# Binding a flat, mixed surface with a nanobody

The exposed face of a β-sheet poses an awkward chemical problem. It offers little in the way of a pocket, and its nonpolar patches lie among polar side chains and backbone groups that need new partners once water is displaced. The site here was a surface made largely of strands, on the extracellular endo-alpha-(1->5)-L-arabinanase C-terminal domain-containing protein of Thiorhodovibrio frisius.

Target sequence: MRVRVHWPLAALLLLLTINVQAAENFSGQWNTIWGSGTAATNLTMTQDGNQVAGNYAYRGGAIVGVVSENVLRGSWSQTDGARGTLEFRLSPDGQSFQGRWRNGTSGPWAPDSWNGVRK

Starting nanobody sequence: EVQLQESGGGLVQAGGSLRLSCAASGSTSSINIWGWYRQAPGKQREVVAVIFRSGTAVYVDSVKGRFTISRDNAKNTVYLQMNSLKPEDTAVYYCNVYRGADPEDNEWGKGTLVTVSS

This is the structural model for those sequences.
Amino acid sequence: MRVRVHWPLAALLLLLTINVQAAENFSGQWNTIWGSGTAATNLTMTQDGNQVAGNYAYRGGAIVGVVSENVLRGSWSQTDGARGTLEFRLSPDGQSFQGRWRNGTSGPWAPDSWNGVRK
Amino acid sequence: EVQLQESGGGLVQAGGSLRLSCAASGSTSSINIWGWYRQAPGKQREVVAVIFRSGTAVYVDSVKGRFTISRDNAKNTVYLQMNSLKPEDTAVYYCNVYRGADPEDNEWGKGTLVTVSS
């Protein structure tokens, strides 16, 4: 097994190292969609221990919350006075999340999901 | 259940400094996360800085090296030291806290105006 170590082998090794940190938490930048895919916003989150703070561009959005296992439960608030709660479930590889949201702290969840893919 | 009072805003010349304070009162046990946000005229509100219970702080790129967030847990107060101020820092600055275990434990201050003249 000599001689022919080419870029493919190095590229494979680099790919193996890329996924380690992303699988562990919500920190990073995310492309998110909601409204059955008709609305999008970027979301930046930072996770410190089990605490998360984040912001998104749509209506000056802010989120805060707590992670248990792979689920972030928290609140969102916007400059138009809208506010509510959210739950995001991180995928096992850490590259995406599936989420739901609602207005306020009780009542029905919105029919549309709020999903994200890591940038 | 938590009330927030910002102070320290005002008019300052470019290159100057201000220190903002936000004191929490009411049910202030276990405040986990403090934040400073700002909204400039005609713009969306943006994060400025966040400080976690551990003392870990994060900043938006435009203020790194110029602004410092700090917290005094004994006084239930967060500070924003703003140095080397620029006209683009002109905004209403809002304090935010998140106490806890429940999503509803998120509160916003009324804001304090910072005006940086050139």
């Amino acid at each position: 097994m000599r001689v022919r170590v080419h870029w493919p082998l190095a590229a494979l090794l680099l790919l193996l190292t890329i996924n380690v940190q992303a699988a562990e938490n919500f920190s990073g930048q995310w492309n998110t969609i909601w409204g059955s895919g008709t609305a999008a916003t970027n979301l930046t989150m930072t996770q410190d221990g089990n605490q998360v703070a984040g912001n998104y561009a749509y209506r000056g959005g802010a989120i805060v919350g707590v992670v248990s296992e792979n689920v972030l439960r928290g609140s969102w608030s916007q400059t138009d006075g809208a506010r509510g709660t959210l739950e995001f479930r991180l995928s096992p590889d850490g590259q995406s999340f599936q989420g739901r949201w609602r207005n306020g702290t009780s009542g029905p969840w919105a029919p549309d999901s709020w999903n994200g893919v890591r940038k | 259940e938590v009330q927030l009072q910002e102070s320290g805003g005002g008019l300052v010349q470019a290159g100057g400094s201000l220190r903002l304070s936000c004191a929490a009162s009411g049910s202030t046990s276990s405040i986990n996360i403090w934040g400073w946000y700002r909204q400039a005229p005609g713009k969306q509100r943006e994060v400025v800085a966040v400080i976690f219970r551990s003392g870990t702080a994060v900043y938006v790129d435009s203020v790194k090296g110029r602004f410092t967030i700090s917290r005094d847990n004994a006084k239930n107060t967060v500070y924003l030291q703003m140095n080397s101020l620029k006209p683009e820092d002109t905004a209403v600055y809002y304090c935010n806290v998140y106490r806890g275990a429940d999503p509803e434990d998120n509160e916003w201050g009324k804001g304090t105006l910072v005006t940086v003249s050139s």

Every binding verdict came from a computed assessment of the interface, and the structures too were predicted rather than measured. Residues are numbered sequentially along each chain, without an antibody numbering scheme.

At the start, the binder's CDR1 and CDR2 lay around target Gln51, its CDR3 reached from target Val64 to Thr105, and its framework met the region around target Ala62. A script chose the edits, and each variant was built on and compared with the incumbent, the best design so far.

## The two faces of the site, under CDR2 and CDR3

The predicted annotation for F52G+R53Y+Y98D was strongly affinity-reducing. Binder Phe52 had covered target Thr46, Asp48, Gln51, Val52 and Ala53, binder Tyr98 had rested on target Val64 and Gly65, and binder Arg53 had only grazed target Gln51. The variant could not be placed reliably. Losing both rings was a plausible cause, although the edits could not be judged separately.

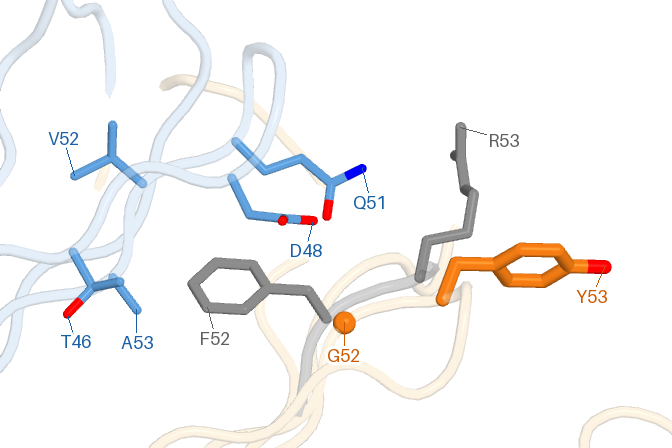
F52G and R53Y near target Asp48, Gln51 and Ala53, with the variant overlaid on the earlier pose, old side chains gray, new ones orange and target residues blue. These views use one predicted model apiece and draw its polar contacts as dashes; a bond that most other predictions lack is treated as absent in the text.

For predicted binding, N106E was harmful. Binder Asn106 had touched target Val64 and made a backbone hydrogen bond to target Arg83. Glutamate kept the first contact and bonded to target Ser75, but the Arg83 bond disappeared, as did the backbone bond from binder Pro103 to Ser75. The new charge formed no salt bridge, so it may have paid for leaving water with little return.

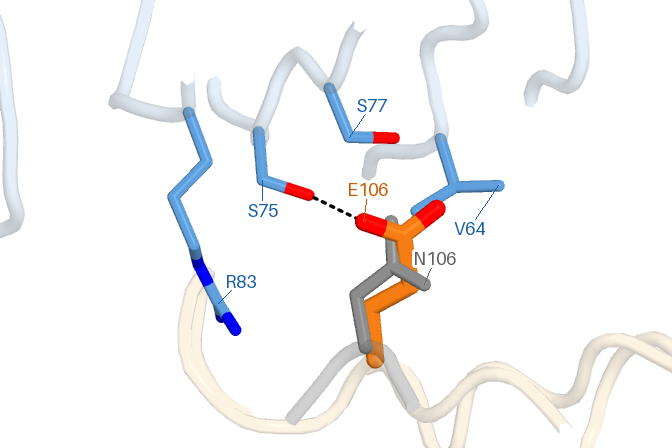
N106E beside target Val64, Ser75, Ser77 and Arg83.

G100N+E104P+N106Q strengthened modelled binding and became the incumbent. Binder Gln106 kept the Val64 and Arg83 contacts, reached target Ser77, and hydrogen-bonded to the backbone of target Ala62 and to both backbone and side chain of target Ser75. Unlike glutamate, its amide can donate as well as accept hydrogen bonds, which probably suited these partners.

Binder position 104 moved from target Thr105 to Gly74, while binder Pro103 left Gly74 and Ser75 for Thr105. Binder Asn100 brushed target Val66, where glycine had made no lasting contact. The binder also gained a salt bridge from Glu107 to target Arg83 and a backbone bond from Arg53 to target Gln51. Credit belonged to the three edits together.

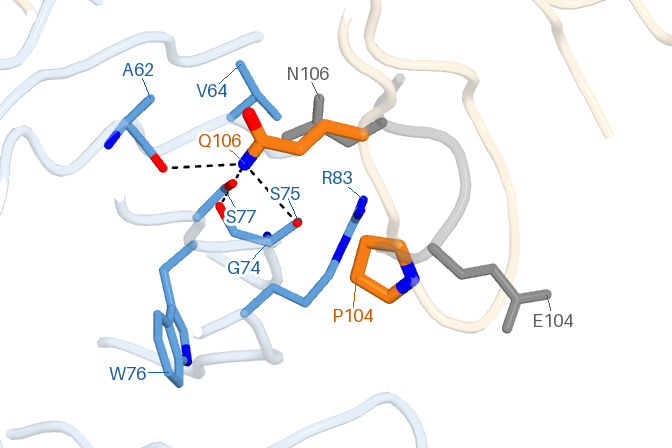
N106Q and E104P among target Ala62, Val64, Gly74, Ser75, Ser77 and Arg83.

## Aromatic contacts and the CDR3 turn

The predicted call on F52L+D105L was that it greatly reduced binding. Leucine replaced the broad ring of binder Phe52 with a smaller, branched group, and a second leucine removed the salt bridge from binder Asp105 to target Arg83. No dependable pose emerged, and either change could have been responsible.

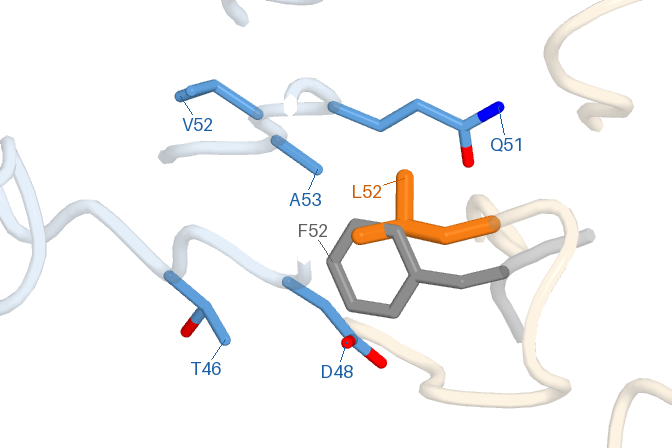
F52L beside target Thr46, Asp48, Gln51, Val52 and Ala53.

Where V58L+Y98Q+Q106Y was made, computed affinity fell steeply. Binder Val58 had touched target Thr46, Tyr98 had covered target Val64 through Val66, and Gln106 had bonded around target Ser75. The variant's placement was too uncertain to assign new contacts. Putting an amide over a nonpolar patch and a bulky ring among polar partners may have mismatched both.

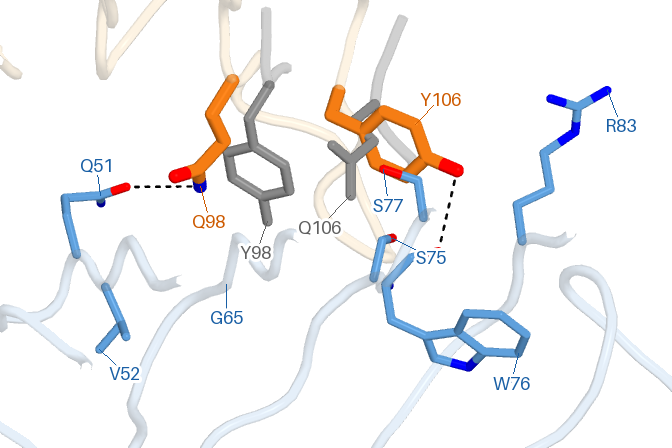
Q106Y and Y98Q with target Gly65, Ser75, Trp76, Ser77 and Arg83.

T56S+P104E+D105N amounted to a major downgrade in predicted binding. Binder Thr56 had both touched and hydrogen-bonded to target Asp48, Pro104 had lain against target Gly74, and Asp105 had paired with target Arg83. Again the model found no convincing arrangement. The edits removed a methyl group, a backbone restraint and a charge together, leaving the cause unresolved.

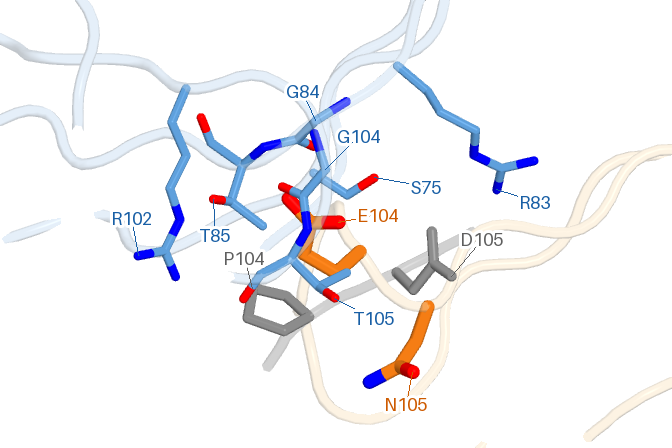
P104E and D105N near target Ser75, Arg83, Thr85 and Thr105, with the variant overlaid on the earlier pose.

Y98F was annotated as affinity-enhancing in the prediction, and it became the incumbent. Binder Phe98 covered target Val64, Gly65 and Val66 just as tyrosine had, so the contacts alone did not explain the gain. Tyrosine's hydroxyl had shown no hydrogen bond to the target, and removing it probably made the ring cheaper to bury against the valines.

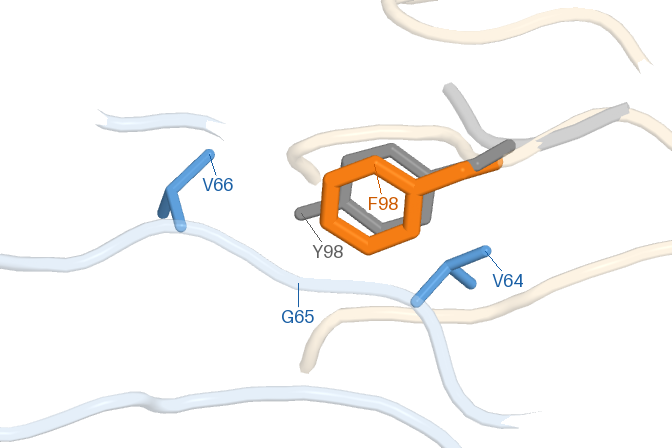
Y98F over target Val64, Gly65 and Val66.

## The edge around target Asp48 and Gln51

For modelled binding, N32Y+F52M was very harmful. Binder Tyr32 lay more fully against target Gln51 and Val66 than asparagine had, and binder Val58 regained target Thr46. Binder Met52, however, reached only target Asp48 and Gln51, giving up Thr46, Val52 and Ala53. A flexible chain seemed a poor substitute for a flat ring, though the tyrosine may also have contributed.

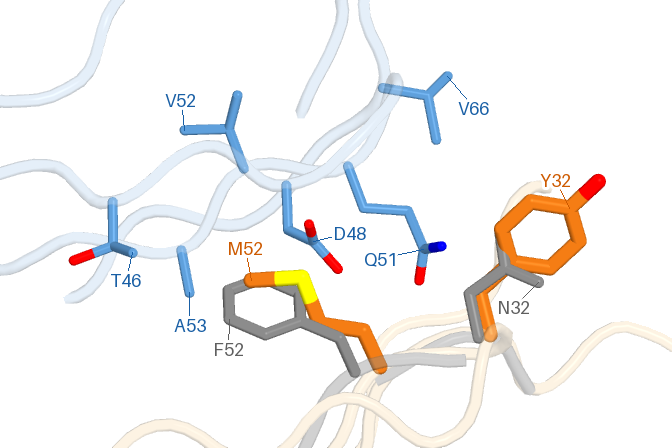
F52M and N32Y near target Thr46, Asp48, Gln51, Ala53 and Val66.

S54I sharply weakened predicted binding. Binder Ser54 had hydrogen-bonded to target Asp48, whereas isoleucine hardly reached it, and a new bond from binder Asn32 to target Gln51 did not compensate. This single edit suggested that the carboxylate needed a small hydrogen-bond donor beside it.

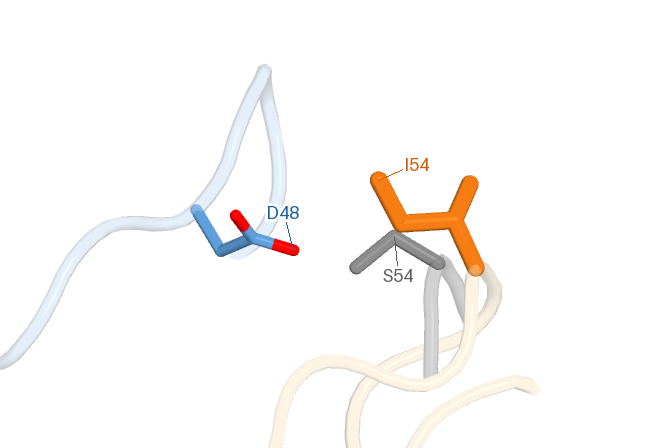
S54I beside target Asp48.

For R53K+P104Y, the computed call was a large reduction in binding. Binder Lys53 lost the backbone bond that arginine had made to target Gln51, and Tyr104 lay on target Thr85 instead of proline's Arg73 and Gly74. Binder Gln44 gained contacts with target Arg59 and Gly60, but Gln106 left target Ser77 and the Glu107 salt bridge broke. Losing proline's rigidity may have unsettled CDR3.

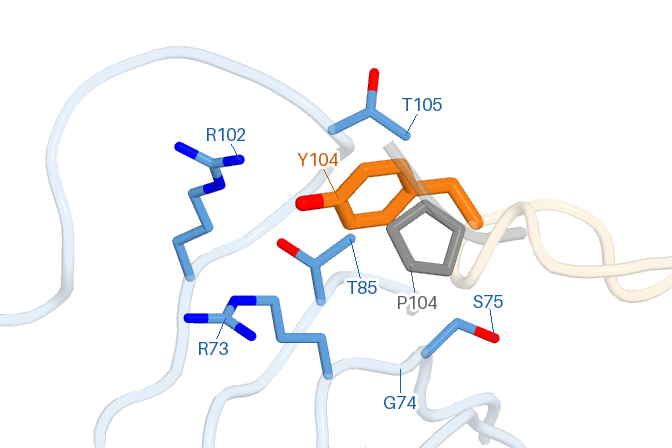
P104Y among target Arg73, Gly74, Ser75, Thr85 and Thr105.

With F52Y+Q106T, expected affinity dropped a long way. Binder Tyr52 kept all of phenylalanine's contacts and added a hydrogen bond to the backbone of target Thr46, while binder Gln44 bonded to target Gly60. The shorter Thr106 retained only a touch on target Ser75 and the backbone bond to Arg83. The lost glutamine network was the likelier cause, but tyrosine was never tested alone.

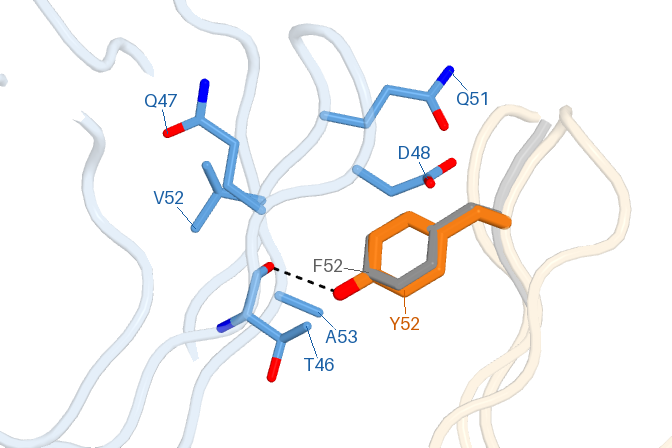
F52Y beside target Thr46, Asp48, Gln51, Val52 and Ala53.

I31T+R53K counted as an upgrade to predicted binding and became the incumbent. Binder Thr31 made a backbone hydrogen bond to target Gln51, where isoleucine had made no consistent contact. Binder Lys53 kept arginine's backbone bond to Gln51, settled against that residue and added a bond to target Asn50. Binder Pro104 also reached target Thr85. The polar pair appeared to suit this amide-rich edge. Since R53K had also been in the P104Y variant, its value evidently could not be read apart from its companion edits.

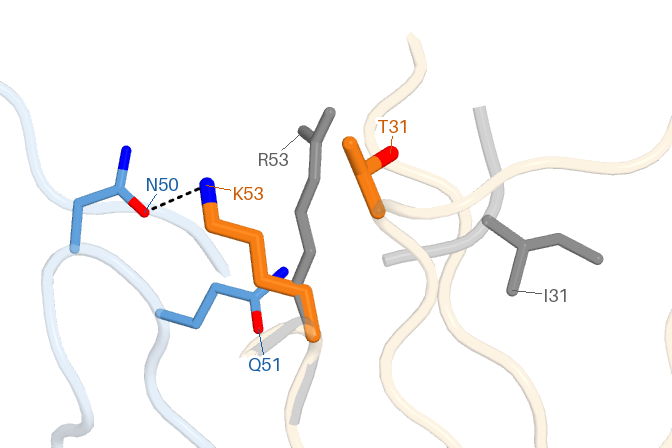
R53K and I31T beside target Asn50 and Gln51.

## The strand surfaces and their rim

The modelled annotation for F98H+P103I was affinity-reducing. Binder His98 touched only target Val64, losing Gly65 and Val66, while Ile103 kept proline's contact with target Thr105. Binder Pro104 left target Thr85, Gln106 left Ser77, and the Glu107 salt bridge was lost. A smaller, more polar ring probably covered the valines less well, although the loop edit could have shared the blame.

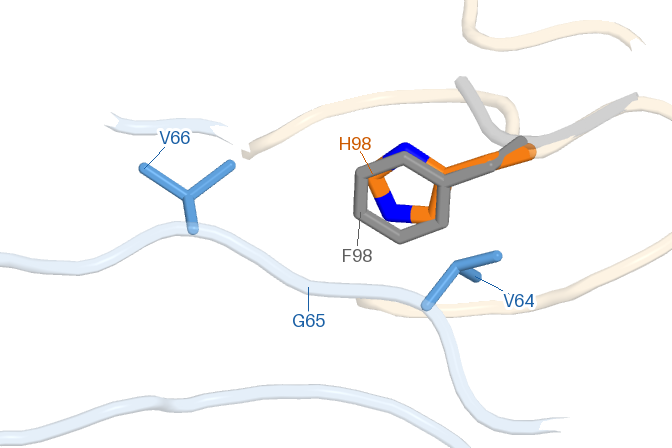
F98H over target Val64, Gly65 and Val66.

F52N was severely harmful to predicted binding. With a small amide replacing the binder ring that had spanned target Thr46, Asp48 and Gln51 through Ala53, no trustworthy pose remained. As the only isolated edit at this position, it was the clearest evidence that the patch needed broad nonpolar cover despite its polar residues.

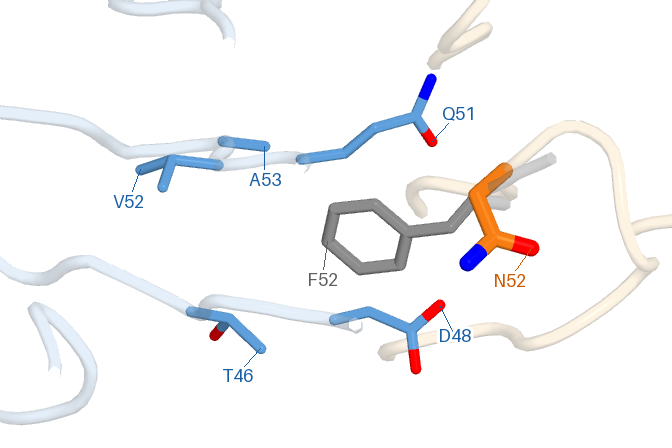
F52N near target Thr46, Asp48, Gln51, Val52 and Ala53, with the variant overlaid on the earlier pose.

F52D+T56I+P103S greatly weakened computed binding. The binder adopted a different pose, in which Asp52 had left phenylalanine's patch to bond with target Ser75. Binder Ile56 lay against target Ser75, Arg83, Gly84 and Thr105, with threonine's bond to Asp48 gone, and Ser103 lacked proline's hold on Thr105. In the old pose, the new carboxylate would have sat near target Asp48, and repulsion may have encouraged the move.

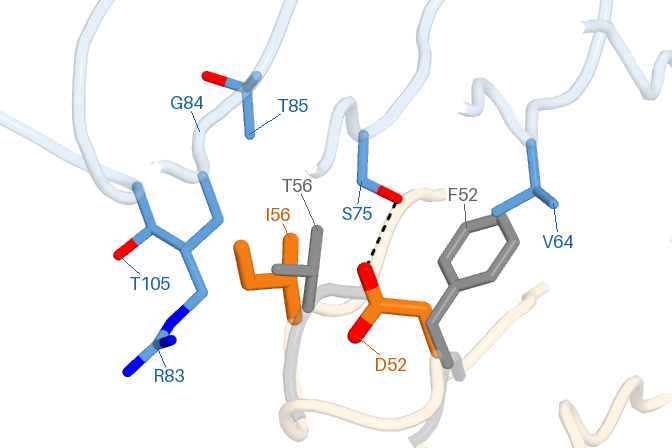
F52D and T56I near target Val64, Ser75, Arg83 and Thr105, with the old binder overlaid on the new pose.

The predicted call on I33V was that it made little difference to binding, so the incumbent stayed. Binder Val33 touched target Gln51 as isoleucine had, suggesting that the extra carbon contributed little.

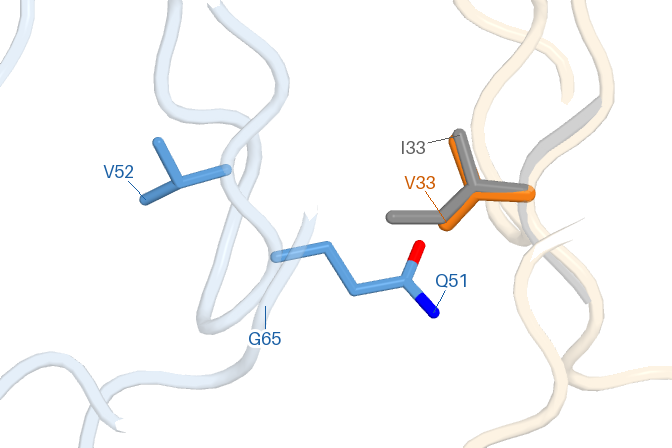
I33V near target Gln51, Val52 and Gly65.

Where N100I+D105N was made, modelled affinity was roughly preserved, and the edits were not kept. Binder Ile100 touched target Val66 as asparagine had. Binder Asp105 had by now only skimmed target Ser75, and its replacement hydrogen-bonded to target Arg83 while the Glu107 salt bridge disappeared. One polar link may have offset the other.

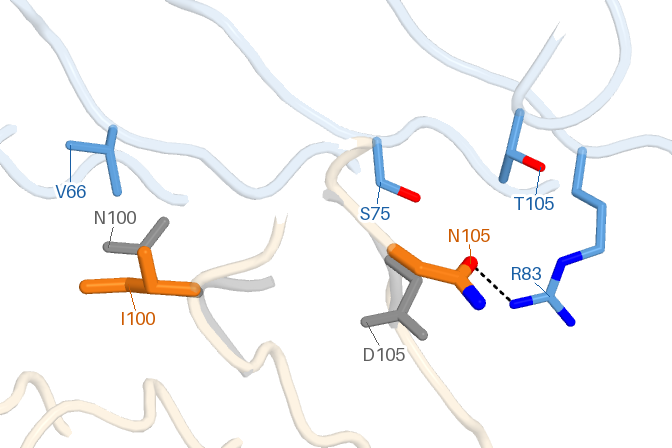
D105N and N100I near target Val66, Ser75, Arg83 and Thr105.

Q106G proved a steep downgrade in predicted binding. Binder Gly106 kept the backbone bond to target Arg83 but lost every contact with target Ala62, Val64, Ser75 and Ser77. Binder Trp108 settled against Ser77, yet Phe98 slipped off target Val66 and Pro104 off Thr85. Glutamine therefore seemed both to bind the strands and to position the surrounding loop.

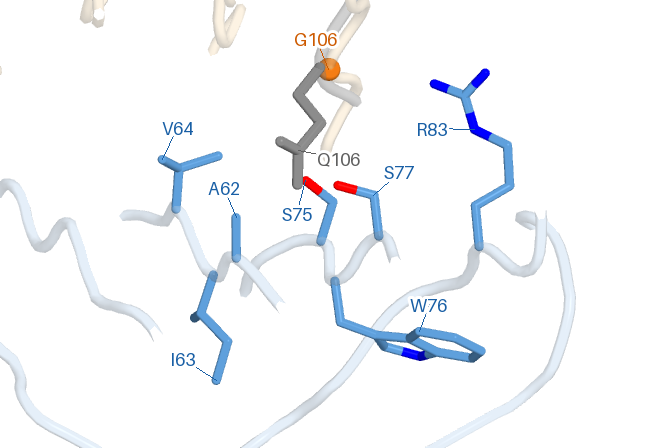
Q106G among target Ala62, Val64, Ser75, Ser77 and Arg83.

## What the target wanted from a binder

The best design carried I31T+R53K+Y98F+G100N+E104P+N106Q. It was predicted to bind far better than the starting nanobody, with a confidently modelled interface.

Final nanobody sequence: EVQLQESGGGLVQAGGSLRLSCAASGSTSSTNIWGWYRQAPGKQREVVAVIFKSGTAVYVDSVKGRFTISRDNAKNTVYLQMNSLKPEDTAVYYCNVFRNADPPDQEWGKGTLVTVSS

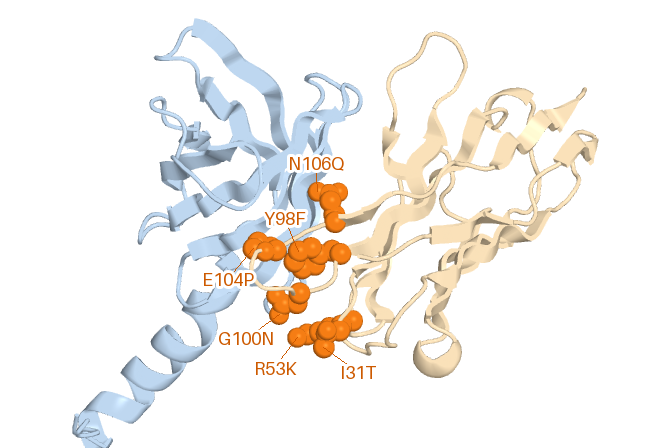
The whole final complex, with the target pale blue, the binder pale orange and the side chains that differ from the start as orange spheres.

The predictions favored two flat, nonpolar rings on the binder: Phe52 across the patch from target Thr46 to Ala53, and Phe98 over target Val64 through Val66. They also favored glutamine at binder position 106, long enough to bond with target Ala62 and Ser75 while its backbone held Arg83.

Around these anchors, the preferred design placed the hydroxyls of binder Ser54 and Thr56 against target Asp48, paired binder Thr31 and Lys53 with target Gln51 and Asn50, and had proline at binder position 104, although only Ser54 among these was tested alone. Binder Tyr37, Arg45, Val47 and Trp108 supplied framework contacts that were never varied. Binder positions 33, 100 and 105 appeared to allow some latitude.

The predictions argued against smaller or more polar replacements for either phenylalanine, against shortening or charging position 106, and against trading a hydrogen-bond donor beside target Asp48 for a hydrocarbon.